The binder, an antibody Fv, covered a surface of strands and adjoining loops on the thiamine biosynthesis protein ThiS from Actinomycetes, where acidic side chains lie beside a small hydrophobic patch. Every structure and binding outcome here was computed, and nothing was measured.

ThiS sequence: MELTVNGDTVQIDGPVDVPKLLAHMGFPDRGIAVAVDGVVRPKTLWSEEIGDYSEIDVLTAVQGG

Starting Fv: VH: QVQLVQSGAEVKKPGASVKVSCKAFGYDFTTARIHWVRQAPGQGLEWVGWIAPLFGYTKYAQKFQGRVTMTRDTSISTAYMELSRLRSDDTAVYYCARQEKPRYRFTLGVWGQGTMVTVSS VL: DIQMTQSPSSVSASVGDRVTIACRASQDVYDLLNWYQQRPGKAPQLLIYAASNLQSGVPSRFSGSGSGTDFTLTINSLQPEDFATYYCQQSKSSLFTFGGGTKLEIK

The predicted pose of the binder on its target:
């Protein structure tokens, strides 16, 4: 399946949820916010499936000031 | 129902900067990327870049890297494009457009009315 | 970047004619090719997406075909409101690019 992550195309074998995507991309699972199609996905919903061609944005808190 | 309304025409001198606004109506502003596309008089469409409004991520065409900055204010559902070090060949109509994905294919389905930017000495 | 080449740059035609416009991509864009119509003094409007799908409200006299690098927009039975400029645009890359446009003029 194909997604975008922070504007870059990513190929990943489905089905995919947030933990699988973060592991695939090498992101930590702490101190981050994840949005799917412009809507923040709270950590309690991270086990929900991410659809094909979803636009994923990942914001890391450790890079803030 | 869904609508993008842009700021008014601008006249600038070479070397100046311009900031064009694009206010979104009728949908949740953070759910779709906003693209900027320009068109010089009598010429074709030229893609400038996009902004993802929720976290502010951007992508720019290589030609504009270093001169364009796209920002947004989510509290007023408004995207901005600022172009610096203007030259006469930056004279164009600047459009904003909302990205859509019918059948999971990206398109520019909703366009603002355009903002004329004139750069003259 | 993916370059998009349109031909012809302009075409003259009469009401009722059949017109075809070509678009070629510099690399494989699969079916990720859109067409836009722009009437004089107006913003562009989406016409066809994913090579062949008509946008809602677009008359059935418009059709798109092709995949990979070669694409065609066809207008059957040209109407007065169809005299406009047409642009192809690839969405395979997150860095979109447009073709140079084809101006359709009344003969």
């Amino acid at each position: 399946m194909e997604l975008t992550v922070n504007g870059d195309t990513v190929q990943i074998d489905g089905p995919v949820d947030v933990p699988k995507l973060l592991a695939h991309m090498g992101f930590p699972d702490r101190g981050i916010a994840v949005a799917v199609d412009g809507v923040v996905r709270p950590k309690t919903l991270w086990s929900e499936e991410i659809g094909d061609y979803s636009e994923i944005d990942v914001l890391t808190a450790v890079q803030g000031g | 129902q869904v609508q993008l309304v842009q700021s008014g025409a601008e006249v600038k001198k070479p070397g100046a900067s311009v900031k064009v606004s694009c206010k979104a109506f009728g949908y949740d502003f953070t759910t779709a990327r906003i693209h900027w596309v320009r068109q010089a008089p009598g010429q074709g469409l030229e893609w400038v870049g996009w902004i993802a409004p929720l976290f502010g991520y951007t992508k720019y065409a290589q030609k504009f890297q270093g001169r364009v900055t796209m920002t947004r204010d989510t509290s007023i559902s408004t995207a901005y494009m600022e172009l610096s070090r203007l030259r006469s060949d930056d004279t164009a109509v600047y459009y904003c457009a909302r990205q859509e994905k019918p059948r999971y294919r990206f398109t520019l389905g909703v366009w603002g009315q355009g903002t004329m930017v004139t750069v003259s000495s | 970047d993916i370059q998009m080449t349109q031909s012809p740059s302009s075409v003259s035609a009469s009401v009722g004619d059949r017109v075809t416009i070509a678009c070629r991509a510099s690399q494989d864009v699969y079916d990720l090719l859109n067409w836009y119509q722009q009437r004089p003094g107006k913003a562009p409007q989406l016409l066809i997406y994913a090579a062949s799908n008509l946008q809602s409200g677009v008359p059935s006299r418009f059709s798109g075909s092709g995949s990979g690098t070669d694409f065609t927009l066809t207008i059957n039975s040209l109407q007065p409101e169809d005299f406009a400029t047409y642009y192809c645009q690839q969405s395979k890359s997150s860095l979109f690019t447009f073709g140079g446009g084809t101006k359709l003029e009344i003969k």

Numbering runs sequentially along each chain, not by an antibody scheme. Binder residues are marked VH or VL, and unmarked residues belong to ThiS.

In the starting model, VH F55 of CDR-H2 lay against A33, A35, D57 and L59. VH R33, VH Q99 and VH F106 gathered around E55, while VH K59 and VH K101 formed salt bridges with D8 and D37, respectively. This Fv was the first reference, meaning the best design so far, from which each variant was made and against which it was judged.

Design 1, VH F55K, gave a large predicted loss. The phenylalanine had covered the patch around A35 and L59, and with lysine the complex could not be placed reliably. Burying a charge there was probably costly, even with D57 nearby.

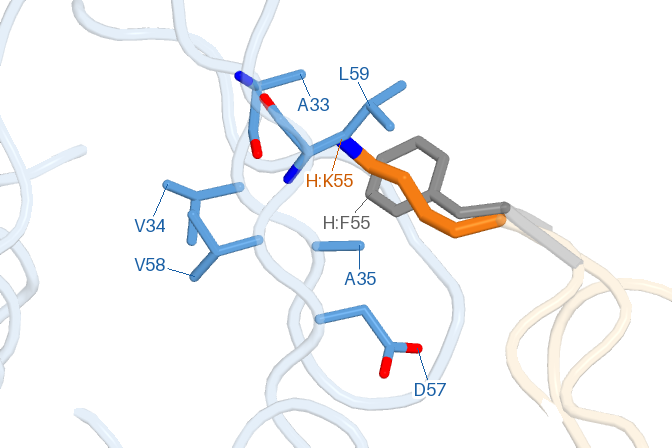
VH F55K laid onto the reference pose near A33, A35, D57 and L59, with the old side chain gray, the new one orange and target residues blue. The close-ups each come from a single predicted structure, whose polar contacts are dashed; some don't hold up in repeat predictions, and the text doesn't count them.

Design 2 combined VH T30H and VH R105V and came out far behind in the prediction. The threonine had hydrogen-bonded to the G38 backbone, while the arginine only grazed Y53. No dependable pose emerged to show which change mattered.

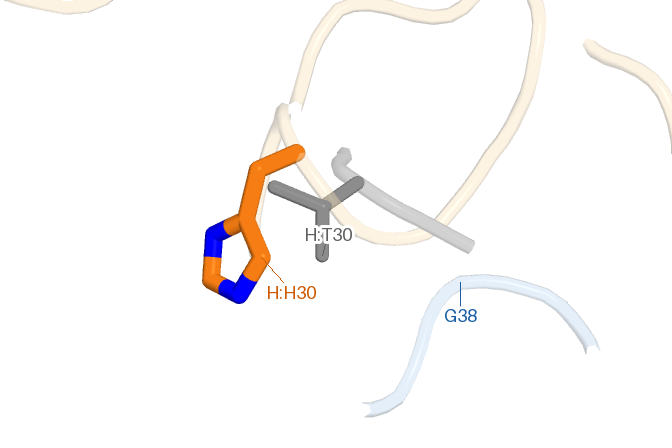
VH T30H beside G38.

With VH T31N and VH W50F, design 3 underperformed in silico. The threonine had skimmed the D37–V39 loop, and the tryptophan had rested on G7. A smaller ring may reach that glycine less well, but the pose was uncertain and the changes were not separated.

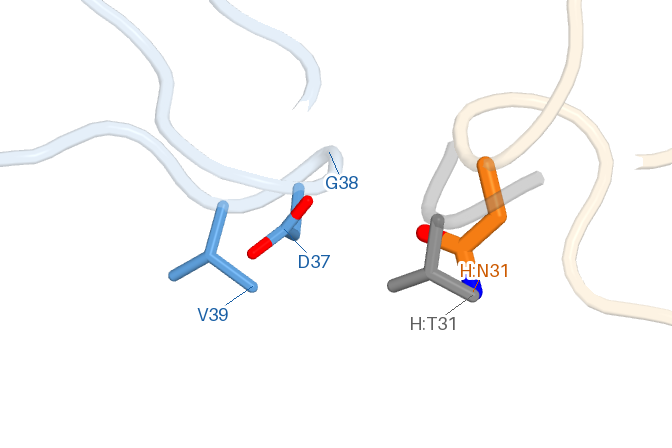
VH T31N near D37, G38 and V39.

Design 4, VH W50T with VH Y104I, was predicted to destabilize the complex. It removed the aromatic rings that had met G7 and Y53, respectively. Either loss of packing could have contributed, and the new binding geometry was unresolved.

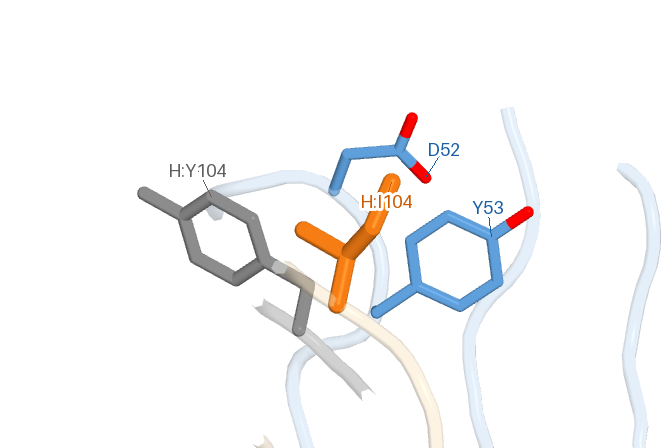
VH Y104I near D52 and Y53.

VH T30D and VH Y57S left design 5 about level in the prediction. Neither new residue held a steady contact, so the hydrogen bonds to the G38 and V58 backbones disappeared. The pose shifted, releasing G7 and D8 while bringing VL Y30 onto T9 and Q11 and VH F55 onto V40, which may have compensated.

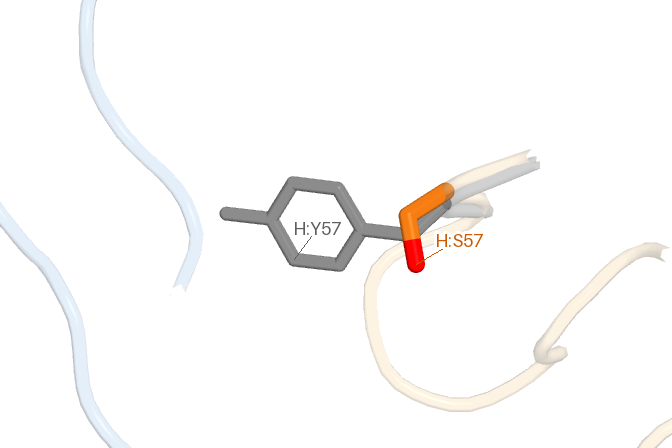
VH Y57S, with the old binder laid onto the new pose.

Design 6, VH F106R in CDR-H3, produced a large predicted gain and became the reference. Where phenylalanine had merely leaned on E55, arginine formed a salt bridge, probably a better match for a carboxylate within an interface. VH R33 gained a hydrogen bond to T4, and VH Y57 one to N6. The gain came despite losing the contacts of VH T30 with G38, VH R33 with D57 and VH Y104 with Y53.

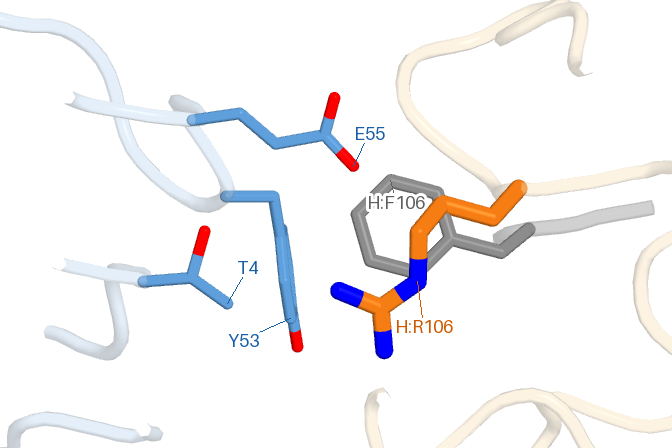
VH F106R with T4, Y53 and E55.

In design 7, VH A52G came out behind in the prediction. Alanine's light touch on D57 vanished, as did the hydrogen bond from VH R33 to T4. Glycine may also have loosened CDR-H2.

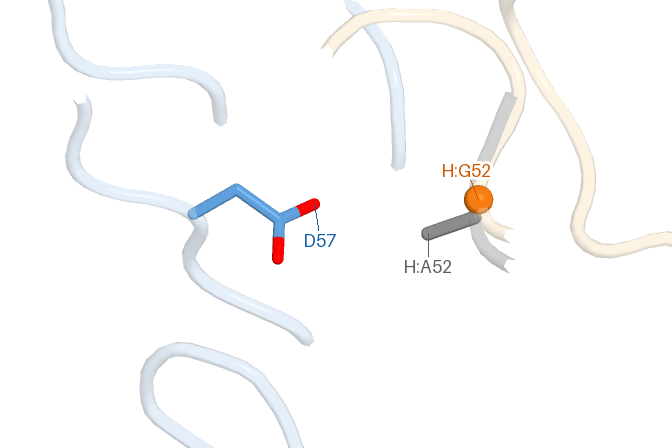
VH A52G beside D57.

Design 8, VH F55E, underperformed badly in silico. The ring had lain across A35, D57 and L59, and the variant had no trustworthy pose. Glutamate would offer little to the nonpolar residues and could repel D57. With lysine also disfavored, this site seemed to suit neither charge.

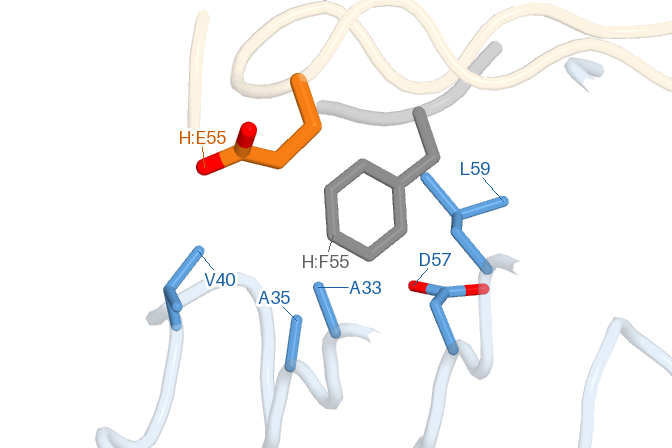
VH F55E near A33, A35, V40, D57 and L59.

Design 9 paired VH T31Q with VH Y57I and came out ahead in the prediction, so both were carried forward. Glutamine reached V39 more fully than threonine had. Isoleucine stayed against N6 and D57 but gave up tyrosine's hydrogen bonds to N6 and the V58 backbone, suggesting that these were dispensable. Salt bridges formed from VH R33 to D57 and from VH K101 to E55, and VH F55 met V34. Neither change could be credited alone.

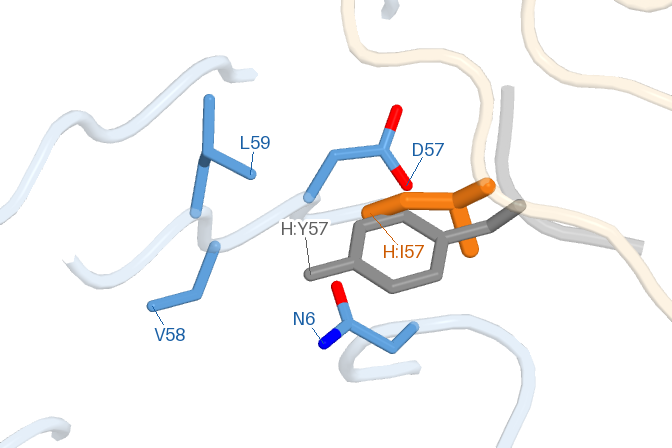
VH Y57I with N6, D57, V58 and L59.

VH L54V, design 10, was predicted to stabilize the complex and joined the reference. Leucine had been resting on V40, whereas valine settled against A35, G38 and D57. The shorter, branched side chain apparently fitted more snugly beside VH F55, although VH R33 lost its salt bridge to D57.

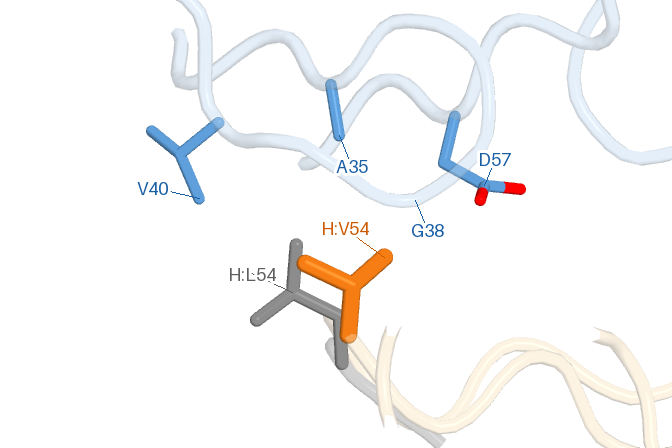
VH L54V among A35, G38, V40 and D57.

Design 11, VH F55M, brought a predicted loss. Methionine covered much the same patch, exchanging V40 for V58, while VH V54 came off D57 and VH K59 off G7. Hydrophobicity alone seemed insufficient, perhaps because a flexible chain supports the loop less well than a rigid ring.

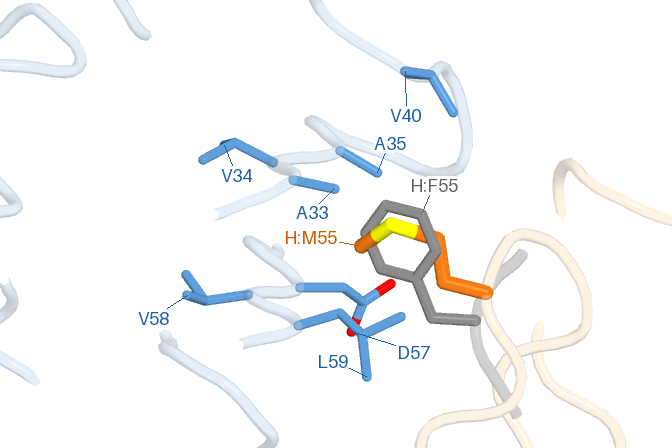
VH F55M with A33–A35, V40 and D57–L59.

Carrying VH Q31V and VL L32F, design 12 outperformed the reference in silico and replaced it. Valine kept only a light touch on V39 and its neighbors. In CDR-L1, where leucine had made no lasting contact, phenylalanine lay against Y53 as VH Y104 left it, and VL K92 gained a salt bridge to E2. The added VL contacts were a plausible cause, though neither change was tested alone.

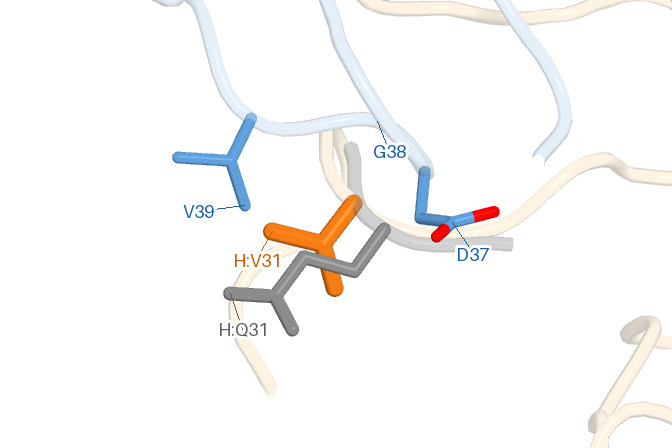
VH Q31V near D37, G38 and V39.

Design 13, VL Y30L, made no clear difference to the prediction and was not kept. Both side chains only brushed Y53, consistent with a tolerant position at the rim.

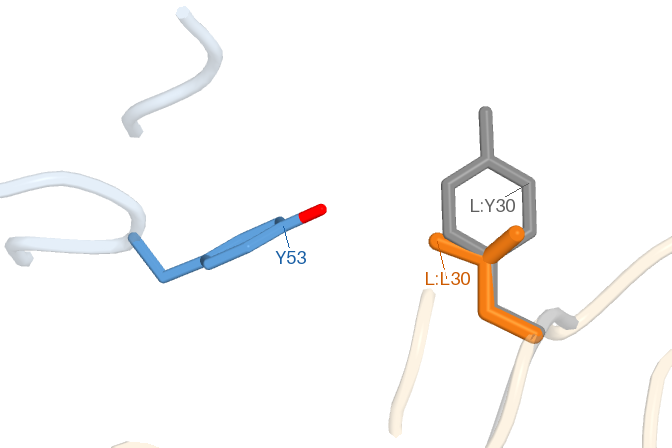
VL Y30L beside Y53.

For design 14, VH V31S with VH W50T, the result was a predicted loss. Serine remained peripheral, but threonine failed to reach G7 as tryptophan had. Packing also lapsed between VH R33 and E55 and between VH V54 and D57. Every design replacing VH W50 had fallen behind, hinting that its large ring mattered, though each carried a second change.

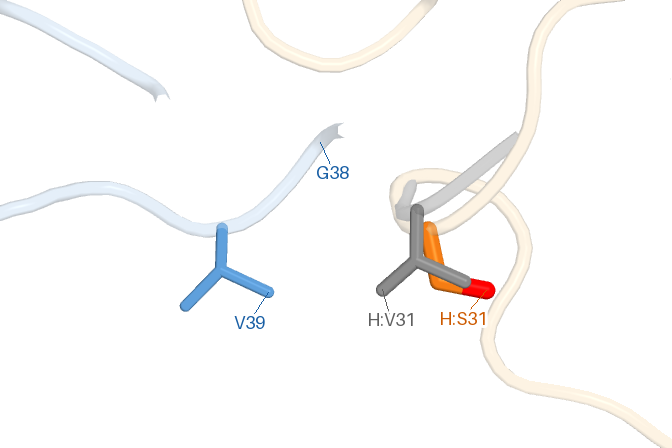
VH V31S near G38 and V39.

Design 15 introduced VH K59Y and VL S94N and was predicted to destabilize the complex severely. Tyrosine lost lysine's salt bridge to D8 and its contact with G7. Asparagine still touched G7 but lacked serine's hydrogen bond to that backbone. Farther away, VH K101 let go of D37 and Y53 while VH P102 moved against Y53 and E55. Loosening the polar hold on G7 and D8 may have disturbed the wider interface.

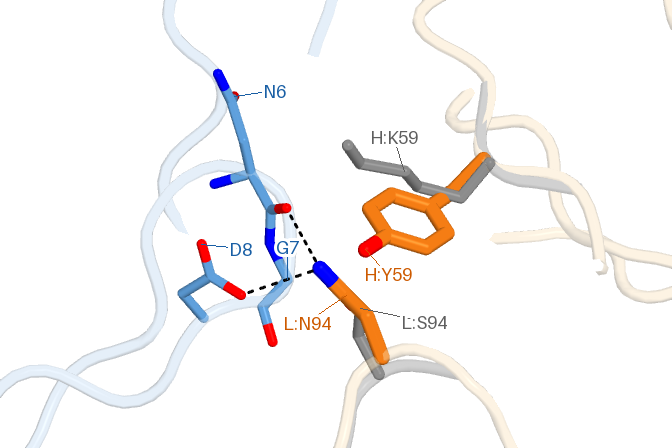
VL S94N and VH K59Y near N6, G7 and D8, with the old binder laid onto the new pose.

VH R33K and VH I57F, in design 16, roughly tied with the reference in silico and were not retained. Lysine preserved the salt bridge to E55 without arginine's packing. Phenylalanine kept N6 and D57 and added V58, while VL S94 lost its packing against G7. Both changes may have been tolerated, or their effects may have cancelled.

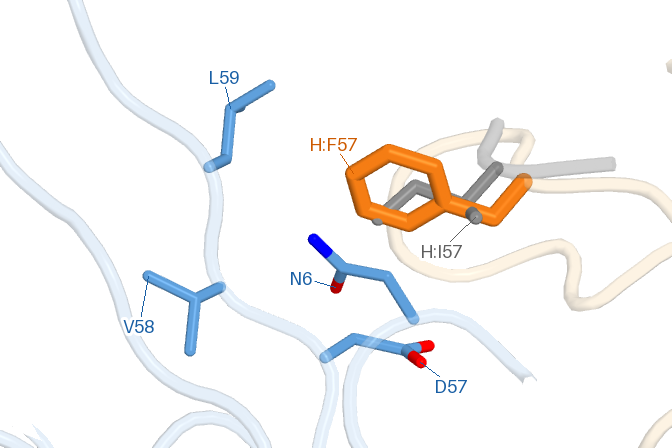
VH I57F with N6, D57, V58 and L59.

Design 17, VH F55T, came out behind in the prediction. Threonine hydrogen-bonded to D57 and still met L59, but no longer reached A33, V34, A35 or V40. VH V54 also withdrew from A35 and D57. The new bond apparently could not repay the lost nonpolar coverage.

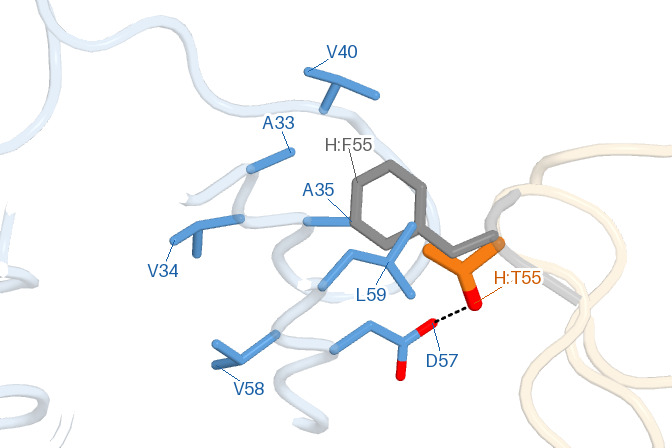
VH F55T with A33–A35, V40 and D57–L59.

Design 12 was the best overall, far ahead of the start in the prediction and with a confidently modelled interface. It differed from the start by VH T31V, VH L54V, VH Y57I, VH F106R and VL L32F.

Its sequence: VH: QVQLVQSGAEVKKPGASVKVSCKAFGYDFTVARIHWVRQAPGQGLEWVGWIAPVFGITKYAQKFQGRVTMTRDTSISTAYMELSRLRSDDTAVYYCARQEKPRYRRTLGVWGQGTMVTVSS VL: DIQMTQSPSSVSASVGDRVTIACRASQDVYDFLNWYQQRPGKAPQLLIYAASNLQSGVPSRFSGSGSGTDFTLTINSLQPEDFATYYCQQSKSSLFTFGGGTKLEIK

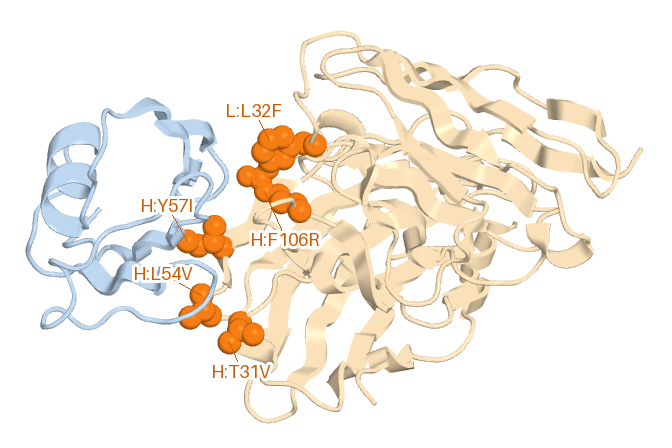
The whole final complex, with ThiS pale blue, the Fv pale orange and the side chains that differ from the start as orange spheres.

Against this face of ThiS, the predictions favored a closely fitted hydrophobic CDR-H2 alongside positive charges. Phenylalanine was the best residue tried at VH 55, covering the patch around A35 and L59, with a compact valine at VH 54. E55 was best served by arginine at VH 106, supported by VH R33, VH Q99 and VH K101, which also paired with D37. Less certainly, because the changes came in pairs, the models favored tryptophan at VH 50, lysine at VH 59 and serine at VL 94 around G7 and D8, isoleucine or phenylalanine at VH 57, and an aromatic ring at VL 32 against Y53. They argued against a charged, small polar or flexible side chain at VH 55, glycine at VH 52, and giving up the polar contacts to G7 and D8.